Scientist: The target is ADP-ribose pyrophosphatase YjhB, a NUDIX family protein from an unclassified Phyllobacterium.

Target sequence: MAQIPLSPTVDGVSAVCIRNEAFLLVERGREPSKGWLAFPGGRREEGEAPDAAAIRELFEETGIIATEVSYLDTVVFDYSTPEFPAPKAYHLAVFLAHDPVGEAVAADDAAAVHWLKFEEMAAFDVTPSVLEMADTLTRNFKS

Starting minibinder: SEEIERALERLADEAPEALERIQHEFRRYQESGRDSVTRINLDDDERLVAFFSDGSITYSVVPRPR

Predicted complex (target, then binder):
């Protein structure tokens, strides 16, 4: 059984913001994936701590301010092909934003923001990992 | 090819949710056993085509229909 790497690569980040059991999602305004909803997020910059990246991306895309986030999970998107000399994967670290402040307004590449409860997400094109995380967290509201 | 590598790296950089969609559709193909295709628009001009067959993914970059 292979050992877990000492320092897994974090390529991108996302921030989960919750208000009144609804999740803040951002609608992509251009190709690729125009019209798809995801948590606010983006690529981590070189030398940037992943939690700092999540806070920065949340603000850049929505104007929401959070000064503290906590790690939830890492989602891995494998895109290896025979043409690559080594396996290729995108590592997305997902964070929960604590006490997010402000009014969400779409900015940067986003066409719109949405506040959706998990049960409302079925009416939209939402990425699978977002649906799974929202489902998990929604069940925690009722525990 | 270099073209396909650039397309996939562009998705990883600009729209990683597109990679997730491909991965999700590949898992569905594995469950069904039926060959299938997923198409991802890269921009106004081109799209990435992911063809699922023989237990694997074959990619091509083609012009979009106008």
């Amino acid at each position: 059984m292979a050992q877990i790497p000492l320092s897994p690569t974090v390529d991108g980040v996302s921030a989960v913001c919750i208000r009144n059991e609804a999740f803040l999602l951002v609608e992509r305004g251009r190709e690729p994936s125009k019209g798809w909803l995801a948590f606010p997020g983006g690529r981590r910059e070189e030398g940037e701590a992943p939690d700092a990246a999540a806070i920065r991306e949340l603000f850049e895309e929505t104007g929401i301010i959070a000064t503290e986030v906590s790690y939830l999970d890492t989602v891995v998107f494998d895109y290896s092909t025979p043409e690559f000399p080594a396996p290729k994967a995108y590592h997305l670290a997902v964070f929960l934003a604590h006490d997010p402040v402000g009014e969400a307004v779409a900015a940067d590449d986003a066409a719109a923001v949405h506040w959706l409860k998990f049960e409302e997400m079925a009416a939209f094109d939402v990425t699978p990992s977002v649906l799974e995380m929202a489902d998990t967290l929604t069940r925690n509201f009722k525990s | 090819s270099e073209e396909i590598e650039r397309a996939l790296e562009r998705l990883a950089d600009e729209a990683p949710e597109a990679l997730e969609r491909i991965q999700h559709e590949f898992r569905r193909y594995q469950e069904s056993g039926r060959d299938s295709v997923t198409r991802i628009n890269l921009d106004d001009d081109e799209r990435l085509v992911a063809f699922f067959s023989d237990g694997s993914i074959t990619y091509s970059v083609v012009p979009r229909p106008r």

Colleague: All the structures and shifts in binding here are computed, not measured.

Scientist: What happens when the binder's leucine 11, in the first helix, goes to serine?

Colleague: It ranks far lower, so the starting design remains the current lead. Leu11 rests against the target's Pro32, which serine hardly reaches. That loop proline probably needs a nonpolar partner.

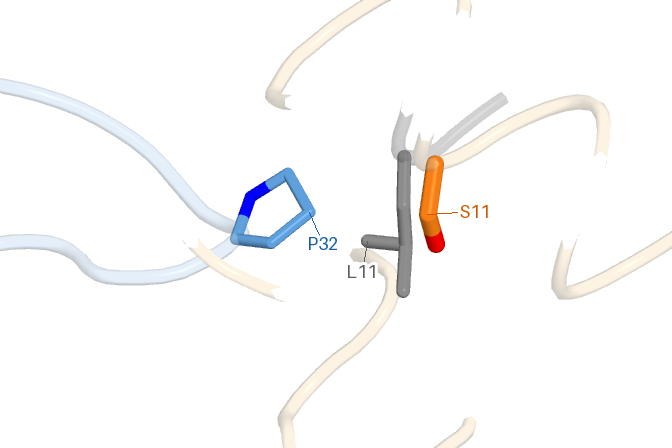
Leucine 11 to serine near the target's Pro32, with the old side chain gray, the new one orange and target residues blue. Only one of the repeated predictions is pictured each time, with dashes for its possible hydrogen bonds; some don't hold up in repeat predictions, and the text doesn't count them.

Scientist: And glutamate 20 to tryptophan, in the second helix?

Colleague: Predicted affinity decreases sharply, and the model finds no reliable placement for the binder. Glu20 lies against the target's Phe77 and Pro128 and hydrogen-bonds to the backbone and side chain of Ser129. A bulky indole probably cannot fill that polar role.

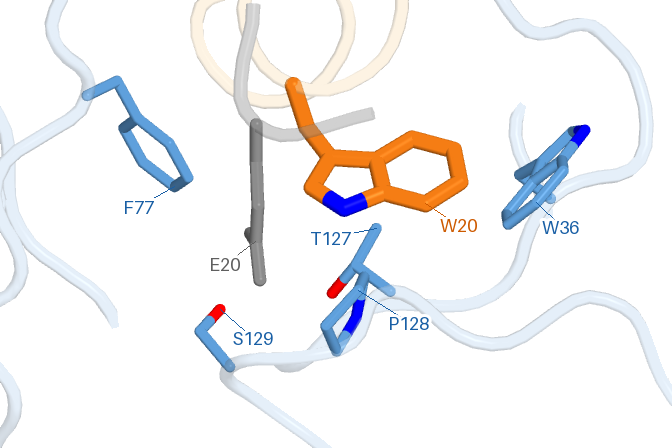
Glutamate 20 to tryptophan, with the target's Phe77, Pro128 and Ser129.

Scientist: What about glutamate 5 to methionine with leucine 19 to valine, one in each helix?

Colleague: The pair ranks much lower. Met5 keeps the target's Phe84 and adds Pro87, while Val19 keeps Tyr79 and adds Phe77. However, the binder's Leu8 leaves Phe84, and its Glu9 loses a salt bridge to the target's Lys88. Neither change can be blamed alone.

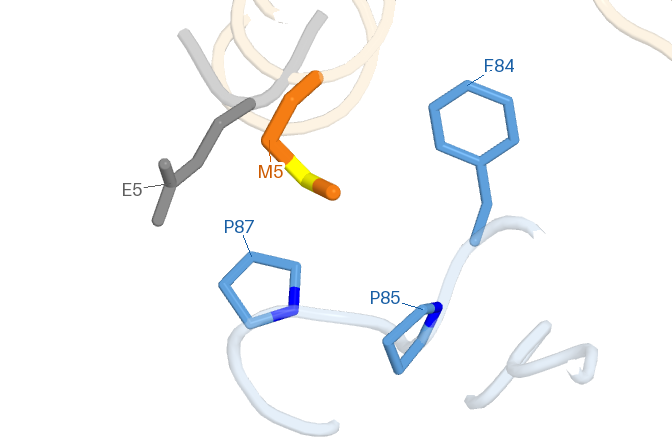
Glutamate 5 to methionine, with the target's Phe84 and Pro87.

Scientist: Next is alanine 12 to phenylalanine, in the first helix.

Colleague: That is predicted to improve binding and becomes the current lead. Alanine touches only the target's Tyr79. Phenylalanine also reaches Lys88, Ala89 and Tyr90, and makes a backbone hydrogen bond with Arg43. The ring seems to fill spare room by the target's tyrosines, outweighing the loss of the binder's Glu9 salt bridge.

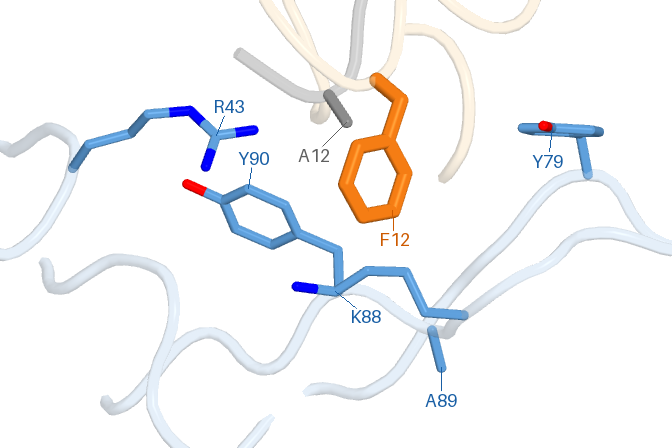
Alanine 12 to phenylalanine, with the target's Arg43, Tyr79 and Tyr90.

Scientist: How about leucine 8 to tryptophan in that helix, plus leucine 42 to phenylalanine in a loop?

Colleague: By the model, that design is far less likely to bind. Trp8 adds the target's Phe84 to Leu8's contact with Tyr79, and Phe42 settles against Pro32, which Leu42 only grazes. But the binder's Asp13 loses its backbone hydrogen bond with the target's Arg43, and its Arg64 loses a salt bridge to Glu31. The added bulk may disturb those polar pairings.

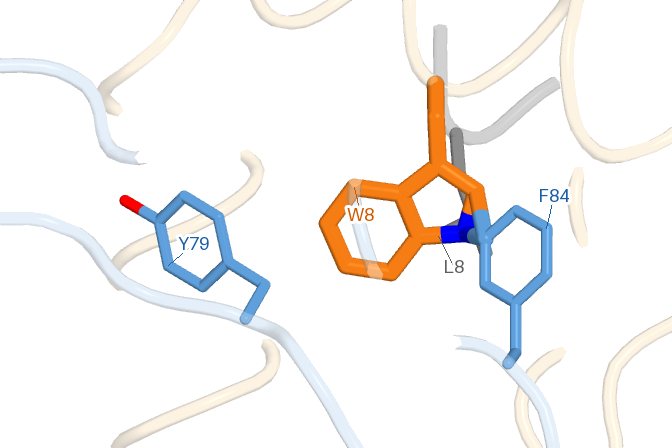
Leucine 8 to tryptophan, with the target's Tyr79 and Phe84.

Scientist: And glutamate 17 to leucine with leucine 19 to asparagine, both in the second helix?

Colleague: They rank far lower, with no dependable bound structure. In the current lead, Glu17 pairs with the target's Arg28, and Leu19 sits against Phe77 and Tyr79. Removing the charge or putting an amide against those rings could each be costly.

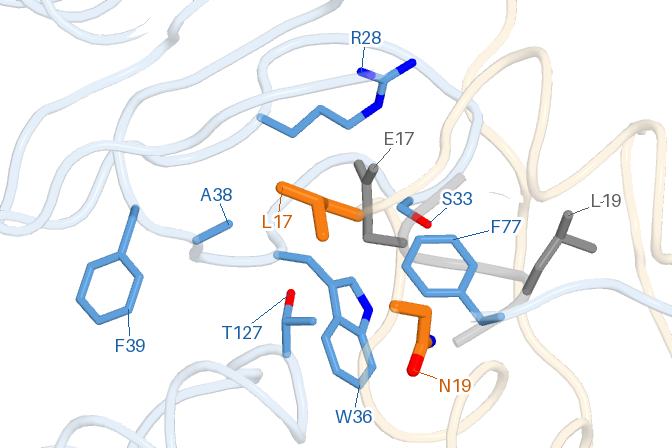
Glutamate 17 to leucine and leucine 19 to asparagine, laid onto the earlier pose, with the target's Arg28 and Phe77.

Scientist: Suppose glutamate 20 and glutamate 25, on that same helix, both go to aspartate.

Colleague: Predicted affinity increases, and both changes enter the current lead. Asp20 keeps glutamate's contacts with the target's Phe77 and Thr127 and its hydrogen bonds to Ser129. Position 25 has no lasting target contact either way. Elsewhere, the binder's Arg10 gains the target's Pro32, and its Phe12 gains Asp11 but loses Ala89 and the Arg43 hydrogen bond. A shorter acid may do the same job with less flexibility, though the contacts don't settle it.

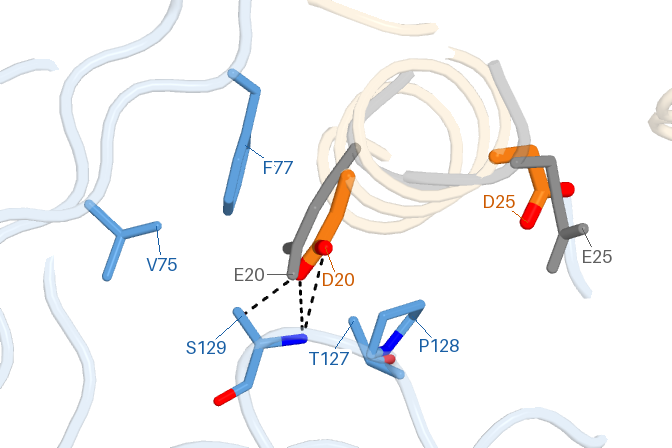
Glutamate 20 to aspartate and glutamate 25 to aspartate, with the target's Phe77, Thr127 and Ser129.

Scientist: In the binder's strands, what do asparagine 41 to aspartate and isoleucine 57 to arginine do?

Colleague: They are predicted to impair binding severely. Asn41 touches the target's Glu31 and Ile57 touches Thr81, but neither replacement holds a contact. The binder shifts, pulling its Leu11 off Pro32 and its Phe12 off Tyr79. Repulsion between Asp41 and the target's Glu31 may contribute.

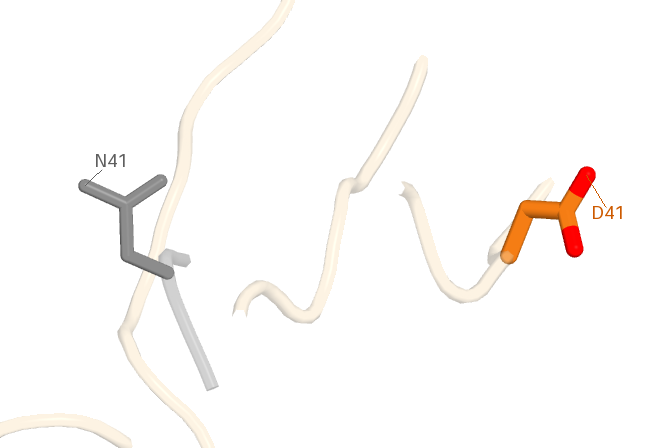
Asparagine 41 to aspartate, with the old binder laid onto the new pose and no target residue close enough to draw.

Scientist: What of phenylalanine 26 to lysine in the second helix, with valine 37 to alanine in the first strand?

Colleague: That pair ranks higher and is carried into the current lead. Phe26 has no stable target contact, whereas Lys26 forms a salt bridge with the target's Asp78. Position 37 stays off the interface. The binder's Leu19 also gains the target's Tyr90, and its Ile22 gains Tyr79, though its Glu17 lets go of Arg28. The new charge pair is a plausible cause, but it isn't tested alone.

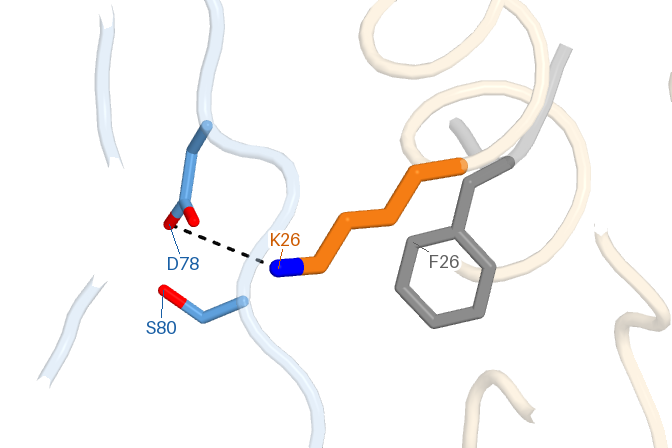
Phenylalanine 26 to lysine, with the target's Asp78 and Ser80.

Scientist: And leucine 19 to isoleucine by itself?

Colleague: Predicted affinity decreases steeply. Leu19 touches the target's Phe77, Tyr79 and Tyr90, while isoleucine keeps only Phe77. The binder's Ile22 also loses Tyr79. The two side chains are equal in size, so shape apparently matters in this aromatic patch.

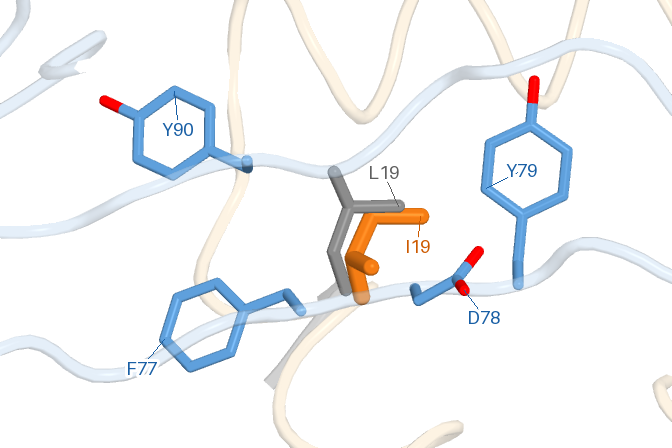
Leucine 19 to isoleucine, with the target's Phe77, Tyr79 and Tyr90.

Scientist: Back in the first helix, how do glutamate 5 to alanine and phenylalanine 12 to leucine fare?

Colleague: They rank much lower. Glu5 only brushes the target's Phe84, and alanine makes no lasting contact. Leu12 keeps Tyr79 and Tyr90 and gains a backbone hydrogen bond with Arg43, but lacks the ring's packing against Asp11 and Arg43. Together with the alanine comparison, that suggests a large ring suits position 12.

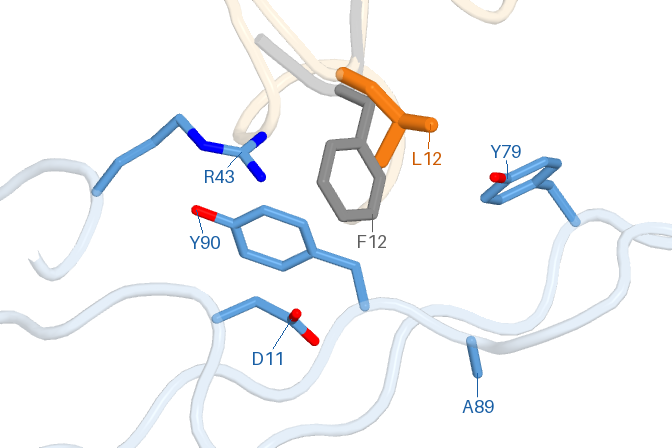
Phenylalanine 12 to leucine, with the target's Asp11, Arg43, Tyr79 and Tyr90.

Scientist: What about proline 16 to leucine with leucine 42 to glutamine?

Colleague: The model makes that design much less likely to bind and cannot place it with confidence. Pro16 starts the second helix against the target's Tyr90, while Leu42 just skims Glu31 and Pro32. Proline's rigidity may set the turn between the helices, but either change could be responsible.

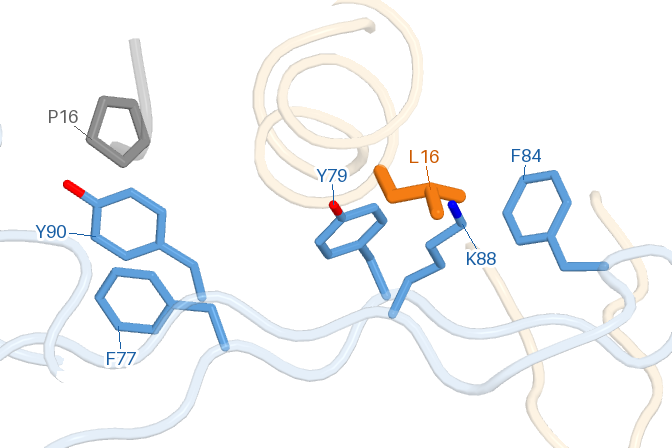
Proline 16 to leucine, laid onto the earlier pose, with the target's Phe77, Tyr79 and Tyr90.

Scientist: And aspartate 20 to serine with its neighbor, arginine 21, to asparagine?

Colleague: This is predicted to impair binding. Ser20 keeps the target's Phe77 and the hydrogen bond to Ser129's backbone, but loses the one to its side chain. Asn21 touches Trp36 and Pro128 as arginine does. The missing hydrogen bond may explain the drop.

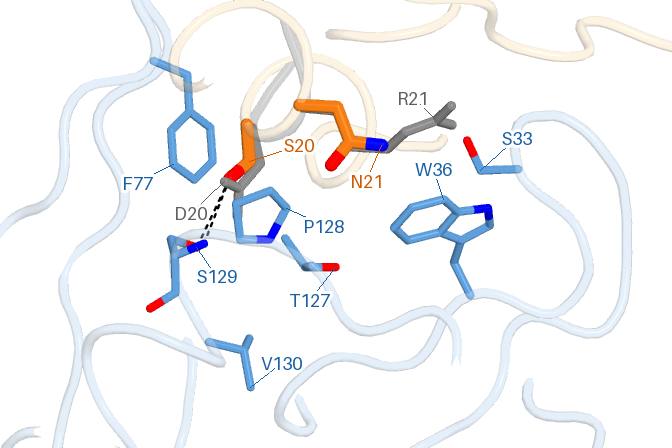
Aspartate 20 to serine and arginine 21 to asparagine, with the target's Trp36, Phe77, Pro128 and Ser129.

Scientist: What if aspartate 20 goes to glutamate and alanine 37 to proline?

Colleague: The design ranks lower. Glu20 keeps the hydrogen bonds to the target's Ser129 and adds Pro128, but the binder's Arg21 loses Pro128 and its Gln23 loses a hydrogen bond to Asp78's backbone. The longer acid may displace its neighbors, or Pro37, though off the interface, may strain its strand.

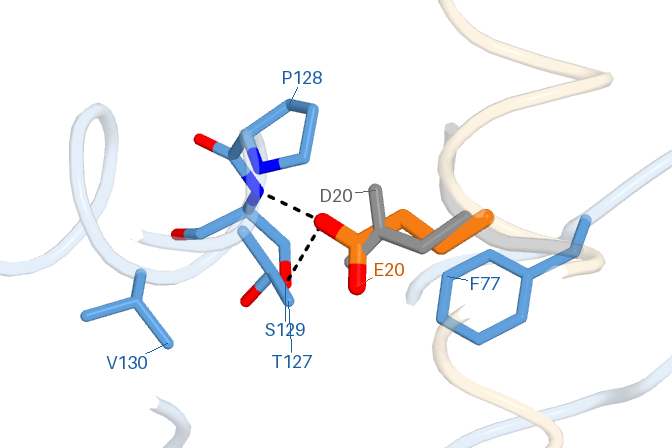
Aspartate 20 to glutamate, with the target's Phe77, Pro128 and Ser129.

Scientist: And glutamate 14 to proline, at the end of the first helix?

Colleague: Predicted affinity decreases. Glu14 makes a salt bridge with the target's Arg30 and a backbone hydrogen bond with Arg28. Proline only grazes those arginines, and the binder's Ala15 loses Pro32. This basic patch seems to favor an acid.

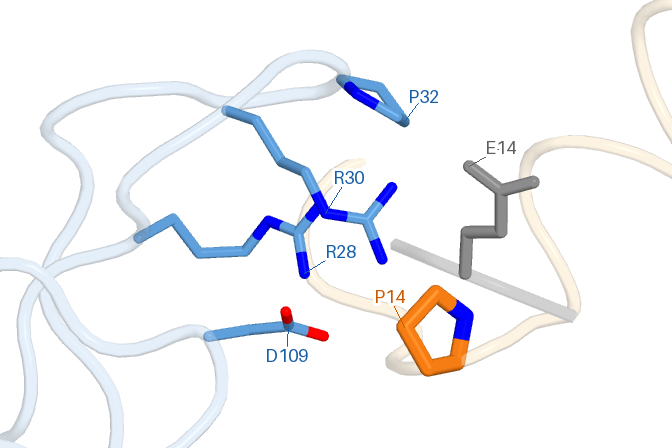
Glutamate 14 to proline, with the target's Arg28, Arg30 and Pro32.

Scientist: How does leucine 19 to methionine do with aspartate 43 to glutamate, in a binder loop?

Colleague: It ranks far lower. Met19 keeps the target's Phe77 and Tyr79 but misses Tyr90, and the binder's Lys26 loses its salt bridge to Asp78. Glu43 meets the target's Glu31, which aspartate scarcely reaches, bringing like charges together. Either change could hurt.

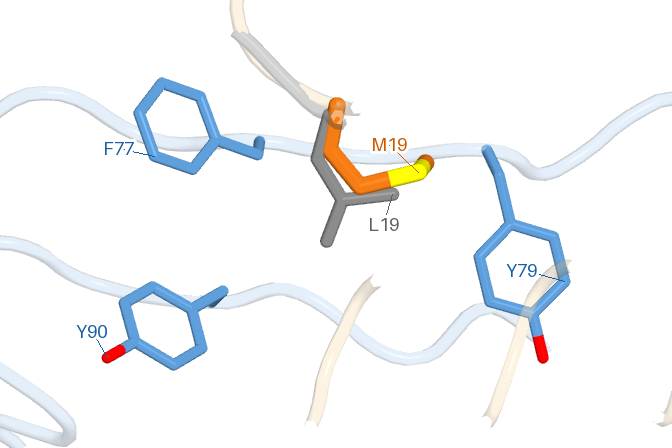
Leucine 19 to methionine, with the target's Phe77, Tyr79 and Tyr90.

Scientist: Which design is best overall?

Colleague: The one from round nine, which ranks far higher than the start and has a confidently predicted interface. It carries alanine 12 to phenylalanine, glutamate 20 to aspartate, glutamate 25 to aspartate, phenylalanine 26 to lysine and valine 37 to alanine.

Final sequence: SEEIERALERLFDEAPEALDRIQHDKRRYQESGRDSATRINLDDDERLVAFFSDGSITYSVVPRPR

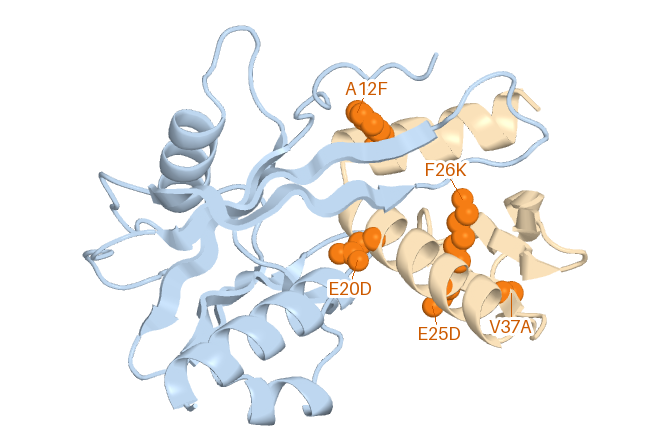
The final complex, with the target pale blue, the binder pale orange and side chains that differ from the start as orange spheres.

Scientist: So what does this target want from a binder?

Colleague: The predictions favor a nonpolar core, with the binder's Phe12, Pro16 and Leu19 against the target's Phe77, Tyr79 and Tyr90, and its Leu11 on Pro32. Around that they favor matched polar groups: an acid at binder position 14 for the target's Arg30, a short acid at 20 for Ser129, and probably lysine at 26 for Asp78.

They disfavor serine at binder position 11, tryptophan at 20 and proline at 14, and every design that replaces Leu19 ranks far lower. From paired changes, and so less certainly, they argue against extra bulk at 8 and 42, losing Pro16, and bringing acids closer to the target's Glu31.